The target was an RCK N-terminal domain-containing protein from Fusobacterium.

Target sequence: MQEKIKVLTIGDYKDSTLENYFKDNENIEFLELALNENTEKLNNKLSNRNVVFLRSNENNLEKLLEIGKALKEKEIITVTILEEKLVIENKEILEKSFNTIFPVTKKDNVENLLLELLKTIDNIVFGVCYINLD

Starting nanobody sequence: QVQLVESGGGLVQPGRSLRLSCAASGYINKKHARAWYRQAPGKQRELVASIFRNGDILYADSVKGRFTISRDNGKNTVYLQMNSLKPEDTAVYYCNVLSREYWGQGTQVTVSS

Predicted starting complex, target first:
Amino acid sequence: MQEKIKVLTIGDYKDSTLENYFKDNENIEFLELALNENTEKLNNKLSNRNVVFLRSNENNLEKLLEIGKALKEKEIITVTILEEKLVIENKEILEKSFNTIFPVTKKDNVENLLLELLKTIDNIVFGVCYINLD
Amino acid sequence: QVQLVESGGGLVQPGRSLRLSCAASGYINKKHARAWYRQAPGKQRELVASIFRNGDILYADSVKGRFTISRDNGKNTVYLQMNSLKPEDTAVYYCNVLSREYWGQGTQVTVSS
Repeated sequence: MQEKIKVLTIGDYKDSTLENYFKDNENIEFLELALNENTEKLNNKLSNRNVVFLRSNENNLEKLLEIGKALKEKEIITVTILEEKLVIENKEILEKSFNTIFPVTKKDNVENLLLELLKTIDNIVFGVCYINLD
Repeated sequence: QVQLVESGGGLVQPGRSLRLSCAASGYINKKHARAWYRQAPGKQRELVASIFRNGDILYADSVKGRFTISRDNGKNTVYLQMNSLKPEDTAVYYCNVLSREYWGQGTQVTVSS
């Protein structure tokens, strides 16, 4: 319950500085799922109170869709970031798997956008309230 | 290396049916999902139907109820049965694994009165 934001990595993801950036963050949890696993492994770690960012390399699109759909059917909010041409070509099937899809023009921008989104959500959801003084 | 060949396209009148075939050649793993895409003139290529390794099937809303995807594992072939064809179904149809890395020539479907 303390970590409302989950970043679920599917399969072998070559480079992720995100885990290092957020490793001591109390609001964001990083989870992993191997290509041969399904969402049952995560039943005790995910709920409909979570927002789950799913990531995978493009060679795992089928698994990304499978996992996204399974989580979305459990009313878990699912988000991903994909290269724009994949979004255009696969629009309707992606909508069955994801509540929100952020398109990027180049796949190299996926990690940078994810970093900025996580920083923004962390500040907005868990940010400081301002107190007005007379 | 997987090579996929589309066939079965043609010119038909509205309301008629066609059956497209996606035959695999070379090494193929029954574990790969297969999908049909289409590209109409001047439009982006779009997913039409997919059949996943576990047998799950998804259809684009524009074809649901009219098109049926199926798989014959004995022949390493995936089919798209297209019923009640409409002029807006006119496109080049492509078969691919859910990887988008390789595209064949496709097969032309033209629905015209």

All structures and binding effects described here were computed, and confirming them would take experiments.

Adding A33H and L58K to the binder (numbered sequentially along the chain) was predicted to make binding weaker. These swaps put a ring in place of a methyl group in CDR1 and a positive charge in place of a hydrophobic side chain in CDR2. Neither the mutant nor the starting nanobody could be placed reliably on the target, so no contact explained the loss. The starting sequence remained the template, the best design so far and the basis for the next mutant.

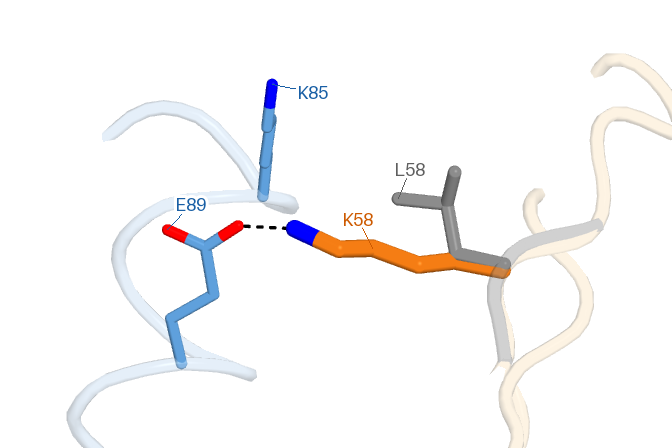
The L58K swap with target Lys85 and Glu89, the old binder overlaid on the new pose, showing the old side chain in gray, the new one in orange and target residues in blue. These views use one predicted model apiece and draw its polar contacts as dashes; a bond that most other predictions lack is treated as absent in the text.

The pair S50L and L98A was classed as affinity-reducing in the prediction. It added hydrophobic bulk to CDR2 while removing some from CDR3. The binding geometry stayed uncertain, and the effects of the two swaps could not be separated. Neither was kept.

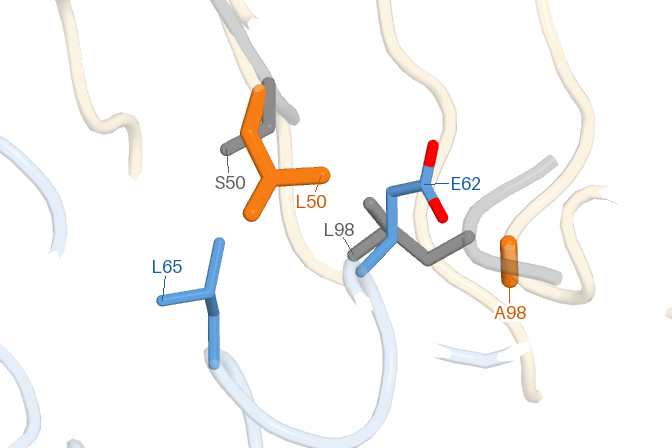
The S50L and L98A swaps with target Glu62 and Leu65, the old binder overlaid on the new pose.

Once F52A was in the sequence, affinity was expected to be lower. The swap cut an aromatic side chain in CDR2 back to a methyl group. Useful nonpolar surface may have been lost, although there was no dependable model of the complex to support that inference. The template kept Phe52.

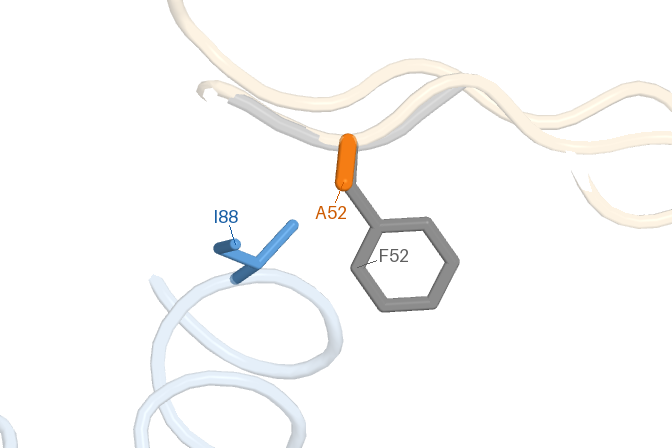
The F52A swap with target Ile88, the old binder overlaid on the new pose.

The R100Y mutant roughly retained the predicted affinity of the template. With tyrosine replacing a positively charged residue in CDR3, the nanobody could be positioned on the target, but Tyr100 itself made no consistent contact. The swap was not carried forward.

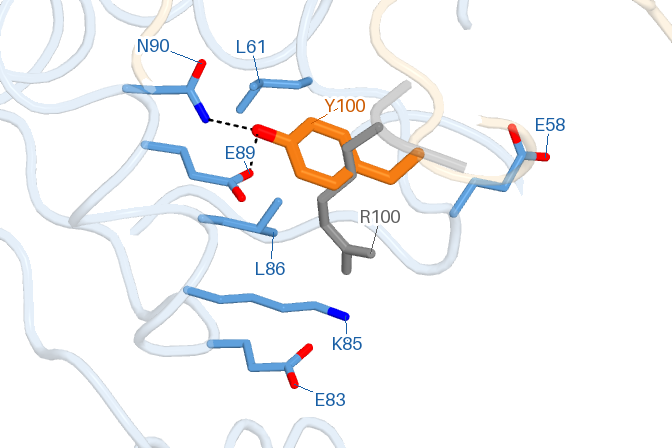
The R100Y swap with target residues including Leu61, Glu83, Leu86 and Glu89.

The prediction marked L98R as probably a worse binder. A long, charged side chain replaced a hydrophobic one in CDR3, and the mutant, like the template, had no well-defined position on the target. The cause of the decline was therefore unclear, and Leu98 stayed.

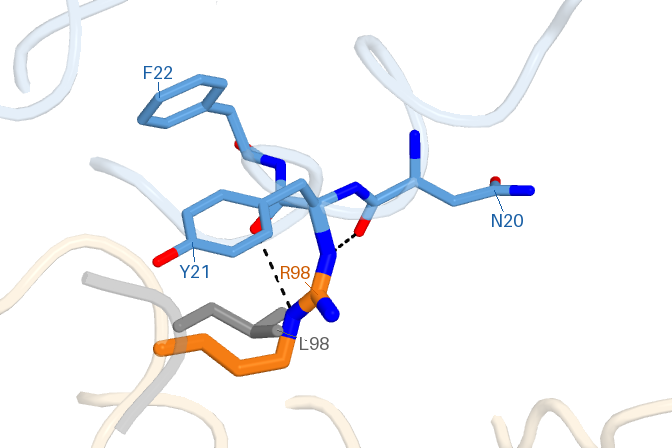
The L98R swap with target Asn20, Tyr21 and Phe22, the old binder overlaid on the new pose.

Together, the L58N and E101D changes hurt modelled binding. The first made a CDR2 side chain polar, and the second shortened an acidic CDR3 side chain without altering its charge. The complex was too uncertain to assign the loss to either, and both were dropped.

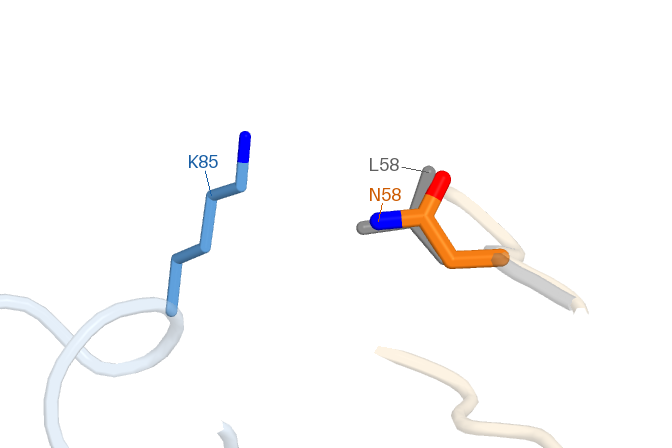
The L58N swap with target Lys85, the old binder overlaid on the new pose.

Adding R100I to the binder was predicted to make little difference to binding. Ile100 rested against Leu86 in a target helix, a natural pairing of two aliphatic side chains. Yet it fared much as tyrosine had, which showed that a plausible contact need not improve a design. The template kept Arg100.

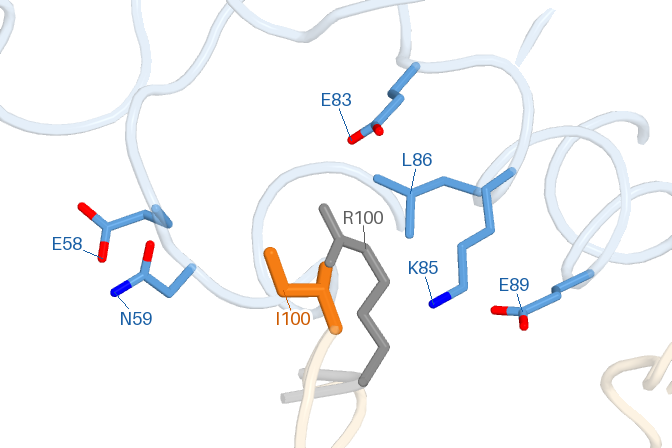
The R100I swap with target residues including Glu83, Lys85, Leu86 and Glu89.

The combination of F52K and L58Y was computed to be affinity-reducing. Within CDR2, it exchanged an aromatic ring for a positive charge at one site and introduced a phenol ring at the other. No trustworthy binding mode emerged to explain the result, and the template was unchanged.

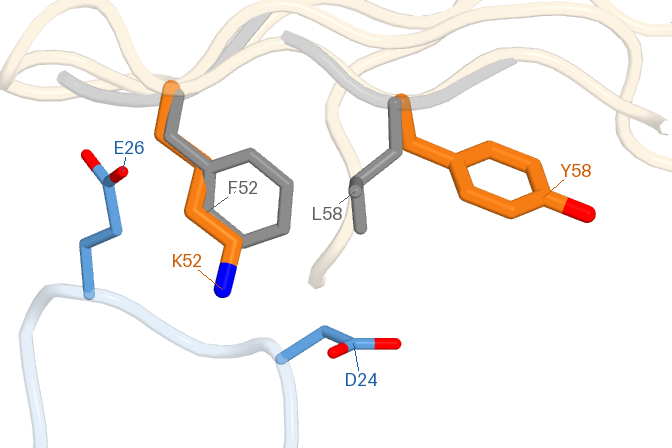
The F52K and L58Y swaps with target Asp24 and Glu26, the old binder overlaid on the new pose.

With A33T in the sequence, predicted affinity was lower. Threonine added a branch and a hydroxyl group close to the CDR1 backbone. The loss could have meant that the site had little room to spare, but the placement of the nanobody was too doubtful to show a clash. The swap was discarded.

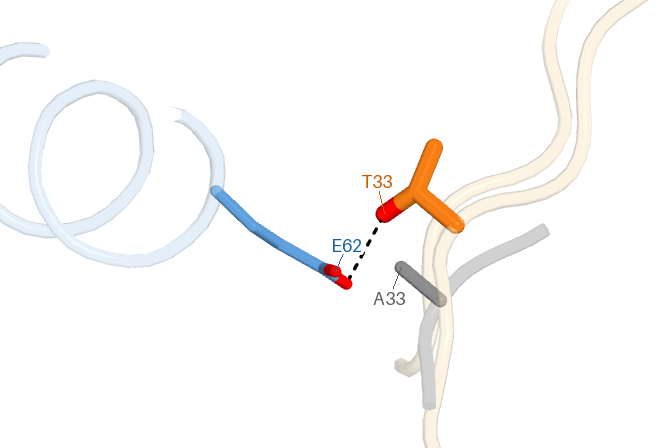
The A33T swap with target Glu62.

The mutant carrying F52L and S99G improved on the template in predicted affinity. Unlike the template, it adopted a defined position on the target. Leu52 in CDR2 lightly touched target Glu62, while Gly99 in CDR3 grazed target Leu61 and Leu86, all three of them helical residues.

Leucine preserved hydrophobic character in a smaller shape, and glycine may have let CDR3 bend or approach more closely. The contacts were slight, however, and neither swap was tested alone, so the credit belonged to the pair. This mutant became the template.

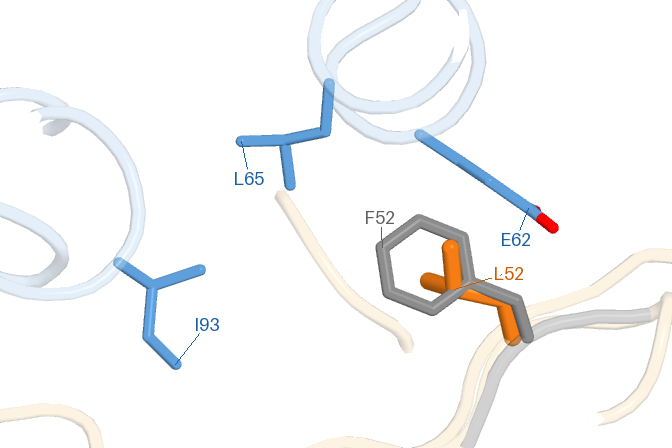
The F52L swap with target Glu62, Leu65 and Ile93.

The model rated A33G as probably a better binder. In the template, Ala33 lay against target Glu62 and formed a backbone hydrogen bond with it. Gly33 gave up the packing but kept the bond, which needed no side chain on the binder.

The gains appeared in CDR2. Binder Arg53 now packed against target Glu62, binder Asp56 formed a salt bridge with target Lys69, and binder Leu58 reached target Lys96. A close approach of like charges, between binder Lys64 and target Lys96, also disappeared. Removing one methyl group probably allowed the nanobody to settle more snugly against the helices, so that a local contact was traded for a broader interface. Gly33 joined the template.

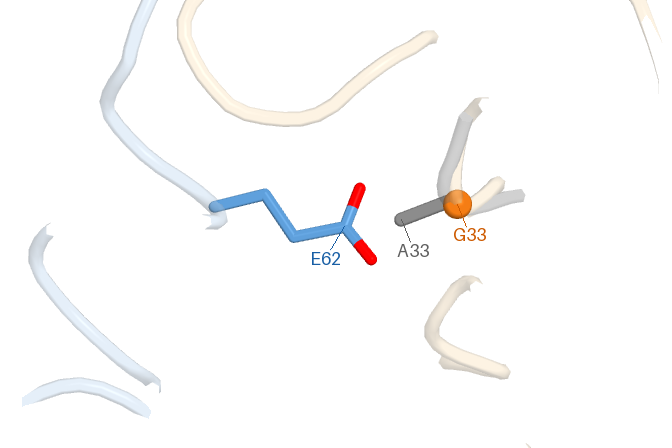
The A33G swap with target Glu62.

The G33D change severely hurt predicted binding. Where Gly33 had hydrogen-bonded to target Glu62, the mutant no longer had any reliable placement. Aspartate would have brought both bulk and a negative charge next to that glutamate, making crowding and repulsion likely causes. This reading agreed with the earlier single swaps, in which threonine fared worse than alanine and glycine fared better. Gly33 was retained.

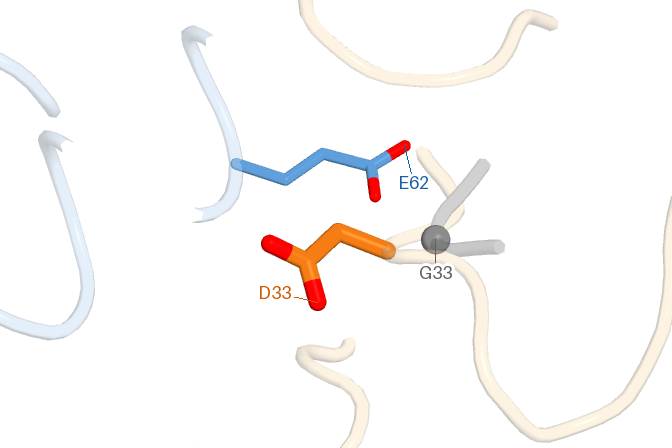
The G33D swap with target Glu62.

Adding L98F to the binder was expected to weaken binding. Leu98 in CDR3 had only brushed target Leu61, Leu65 and Asn90, whereas Phe98 pressed against Leu61, Glu62 and Leu65. Elsewhere, however, the salt bridge between binder Glu101 and target Lys107 was lost, and binder Lys64 again came near target Lys96.

The larger ring may have shifted the nanobody enough that the electrostatic cost outweighed the extra packing. Judged only by its own neighbors, phenylalanine would have looked like an improvement. The template kept Leu98.

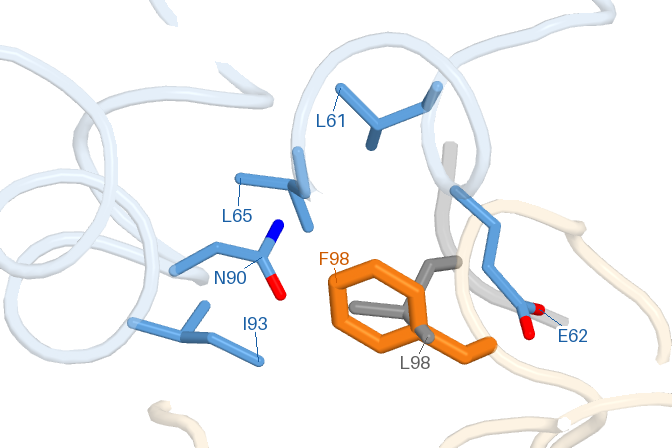
The L98F swap with target Leu61, Glu62, Leu65, Asn90 and Ile93.

The L52M swap was predicted to be affinity-enhancing. In the template, Leu52 packed against target Glu62; Met52 held that contact and extended it to target Leu65, about one helical turn away. Methionine is unbranched and flexible, which probably let it reach this hydrophobic surface from CDR2 where leucine fell short. The mutant became the new template.

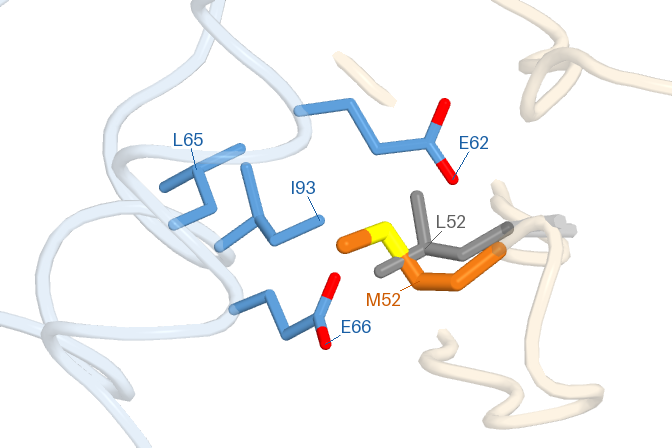
The L52M swap with target Glu62, Leu65, Glu66 and Ile93.

With L58F, computed affinity improved over the template. Both the old and the new CDR2 side chain lay against Glu92, Ile93 and Lys96 on a target helix, so a change of partners could not explain the gain. The broad phenyl ring may simply have covered more of Ile93 and the nonpolar stems of its two charged neighbors. Phe58 was carried forward.

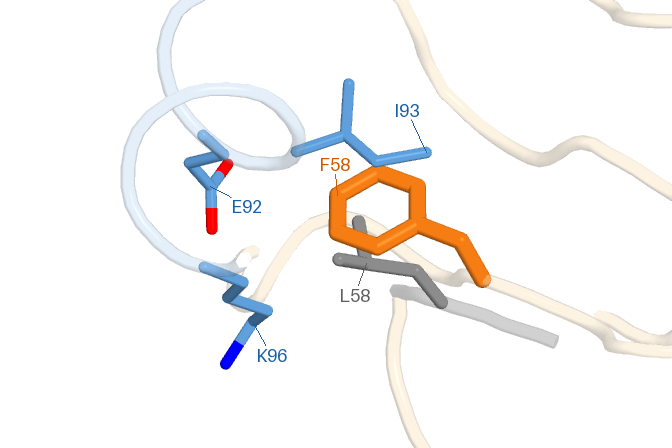
The L58F swap with target Glu92, Ile93 and Lys96.

The prediction marked M52R as probably a far worse binder. Met52 had rested on target Glu62 and Leu65, but with arginine the complex lost its well-defined arrangement. A positive charge near Glu62 might have seemed attractive, yet methionine had been providing packing, and a bulky, strongly hydrated guanidinium group was probably a poor substitute beside Leu65. The template kept Met52.

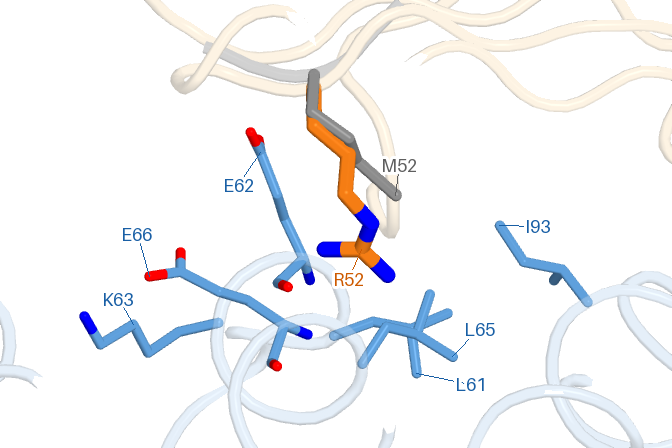
The M52R swap with target residues including Glu62, Leu65 and Glu66, the mutant overlaid on the template's pose.

The best design overall differed from the starting nanobody by A33G, F52M, L58F and S99G, with position 52 having passed through leucine. It was predicted to bind far better than the starting sequence, and its interface was modelled with confidence.

Final nanobody sequence: QVQLVESGGGLVQPGRSLRLSCAASGYINKKHGRAWYRQAPGKQRELVASIMRNGDIFYADSVKGRFTISRDNGKNTVYLQMNSLKPEDTAVYYCNVLGREYWGQGTQVTVSS

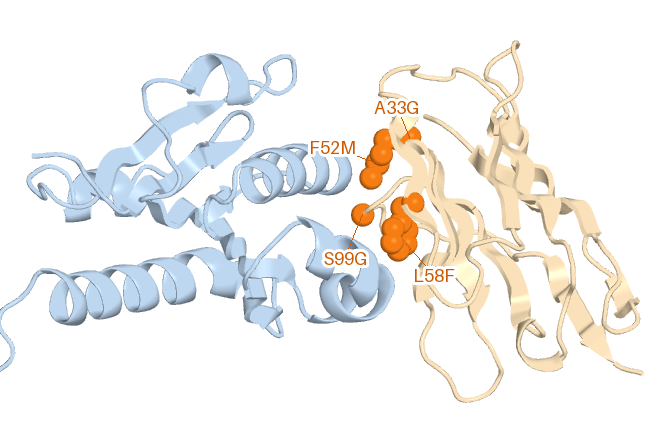
The final complex, with the target in pale blue, the binder in pale orange and the side chains that differ from the start as orange spheres.

The predictions favored a binder that fitted closely against the target helices bearing Leu61 to Lys69 and Ile88 to Lys96. Target Glu62 was a focal point, forming backbone hydrogen bonds with binder Gly33 and Arg53. Glycine was the preferred residue at binder position 33, while hydrophobic side chains supplied packing elsewhere: a flexible methionine at 52 against target Glu62 and Leu65, a phenylalanine at 58 against target Glu92, Ile93 and Lys96, and a medium-sized leucine at 98 against target Leu61 and Glu62. Binder Gly99 belonged to the favored design, although its separate contribution was unknown.

Salt bridges joined binder Arg45, Asp56 and Glu101 to target Glu89, Lys69 and Lys107, respectively. The nanobody framework also took part, though it was never varied. Its Tyr37 lay against target Glu89 and hydrogen-bonded to Asn90, its Gln44 met target Ile88, and its Leu47 touched target Ile93 while pairing backbones with Glu89. Binder Asp61 made a backbone hydrogen bond with target Glu92 despite their shared charge. Like charges also sat close in the final model at binder Lys64 and target Lys96, and at binder Glu101 and target Glu83, so the favored fit tolerated some imperfect electrostatics.

The predictions argued most strongly against aspartate at binder position 33 and arginine at 52. They also disfavored threonine at 33, alanine at 52, and arginine or phenylalanine at 98, while tyrosine or isoleucine at 100 offered no clear gain in the starting nanobody. Overall, they favored leaving room for target Glu62 and covering the nonpolar faces of the helices with side chains that fitted without disturbing the surrounding salt bridges.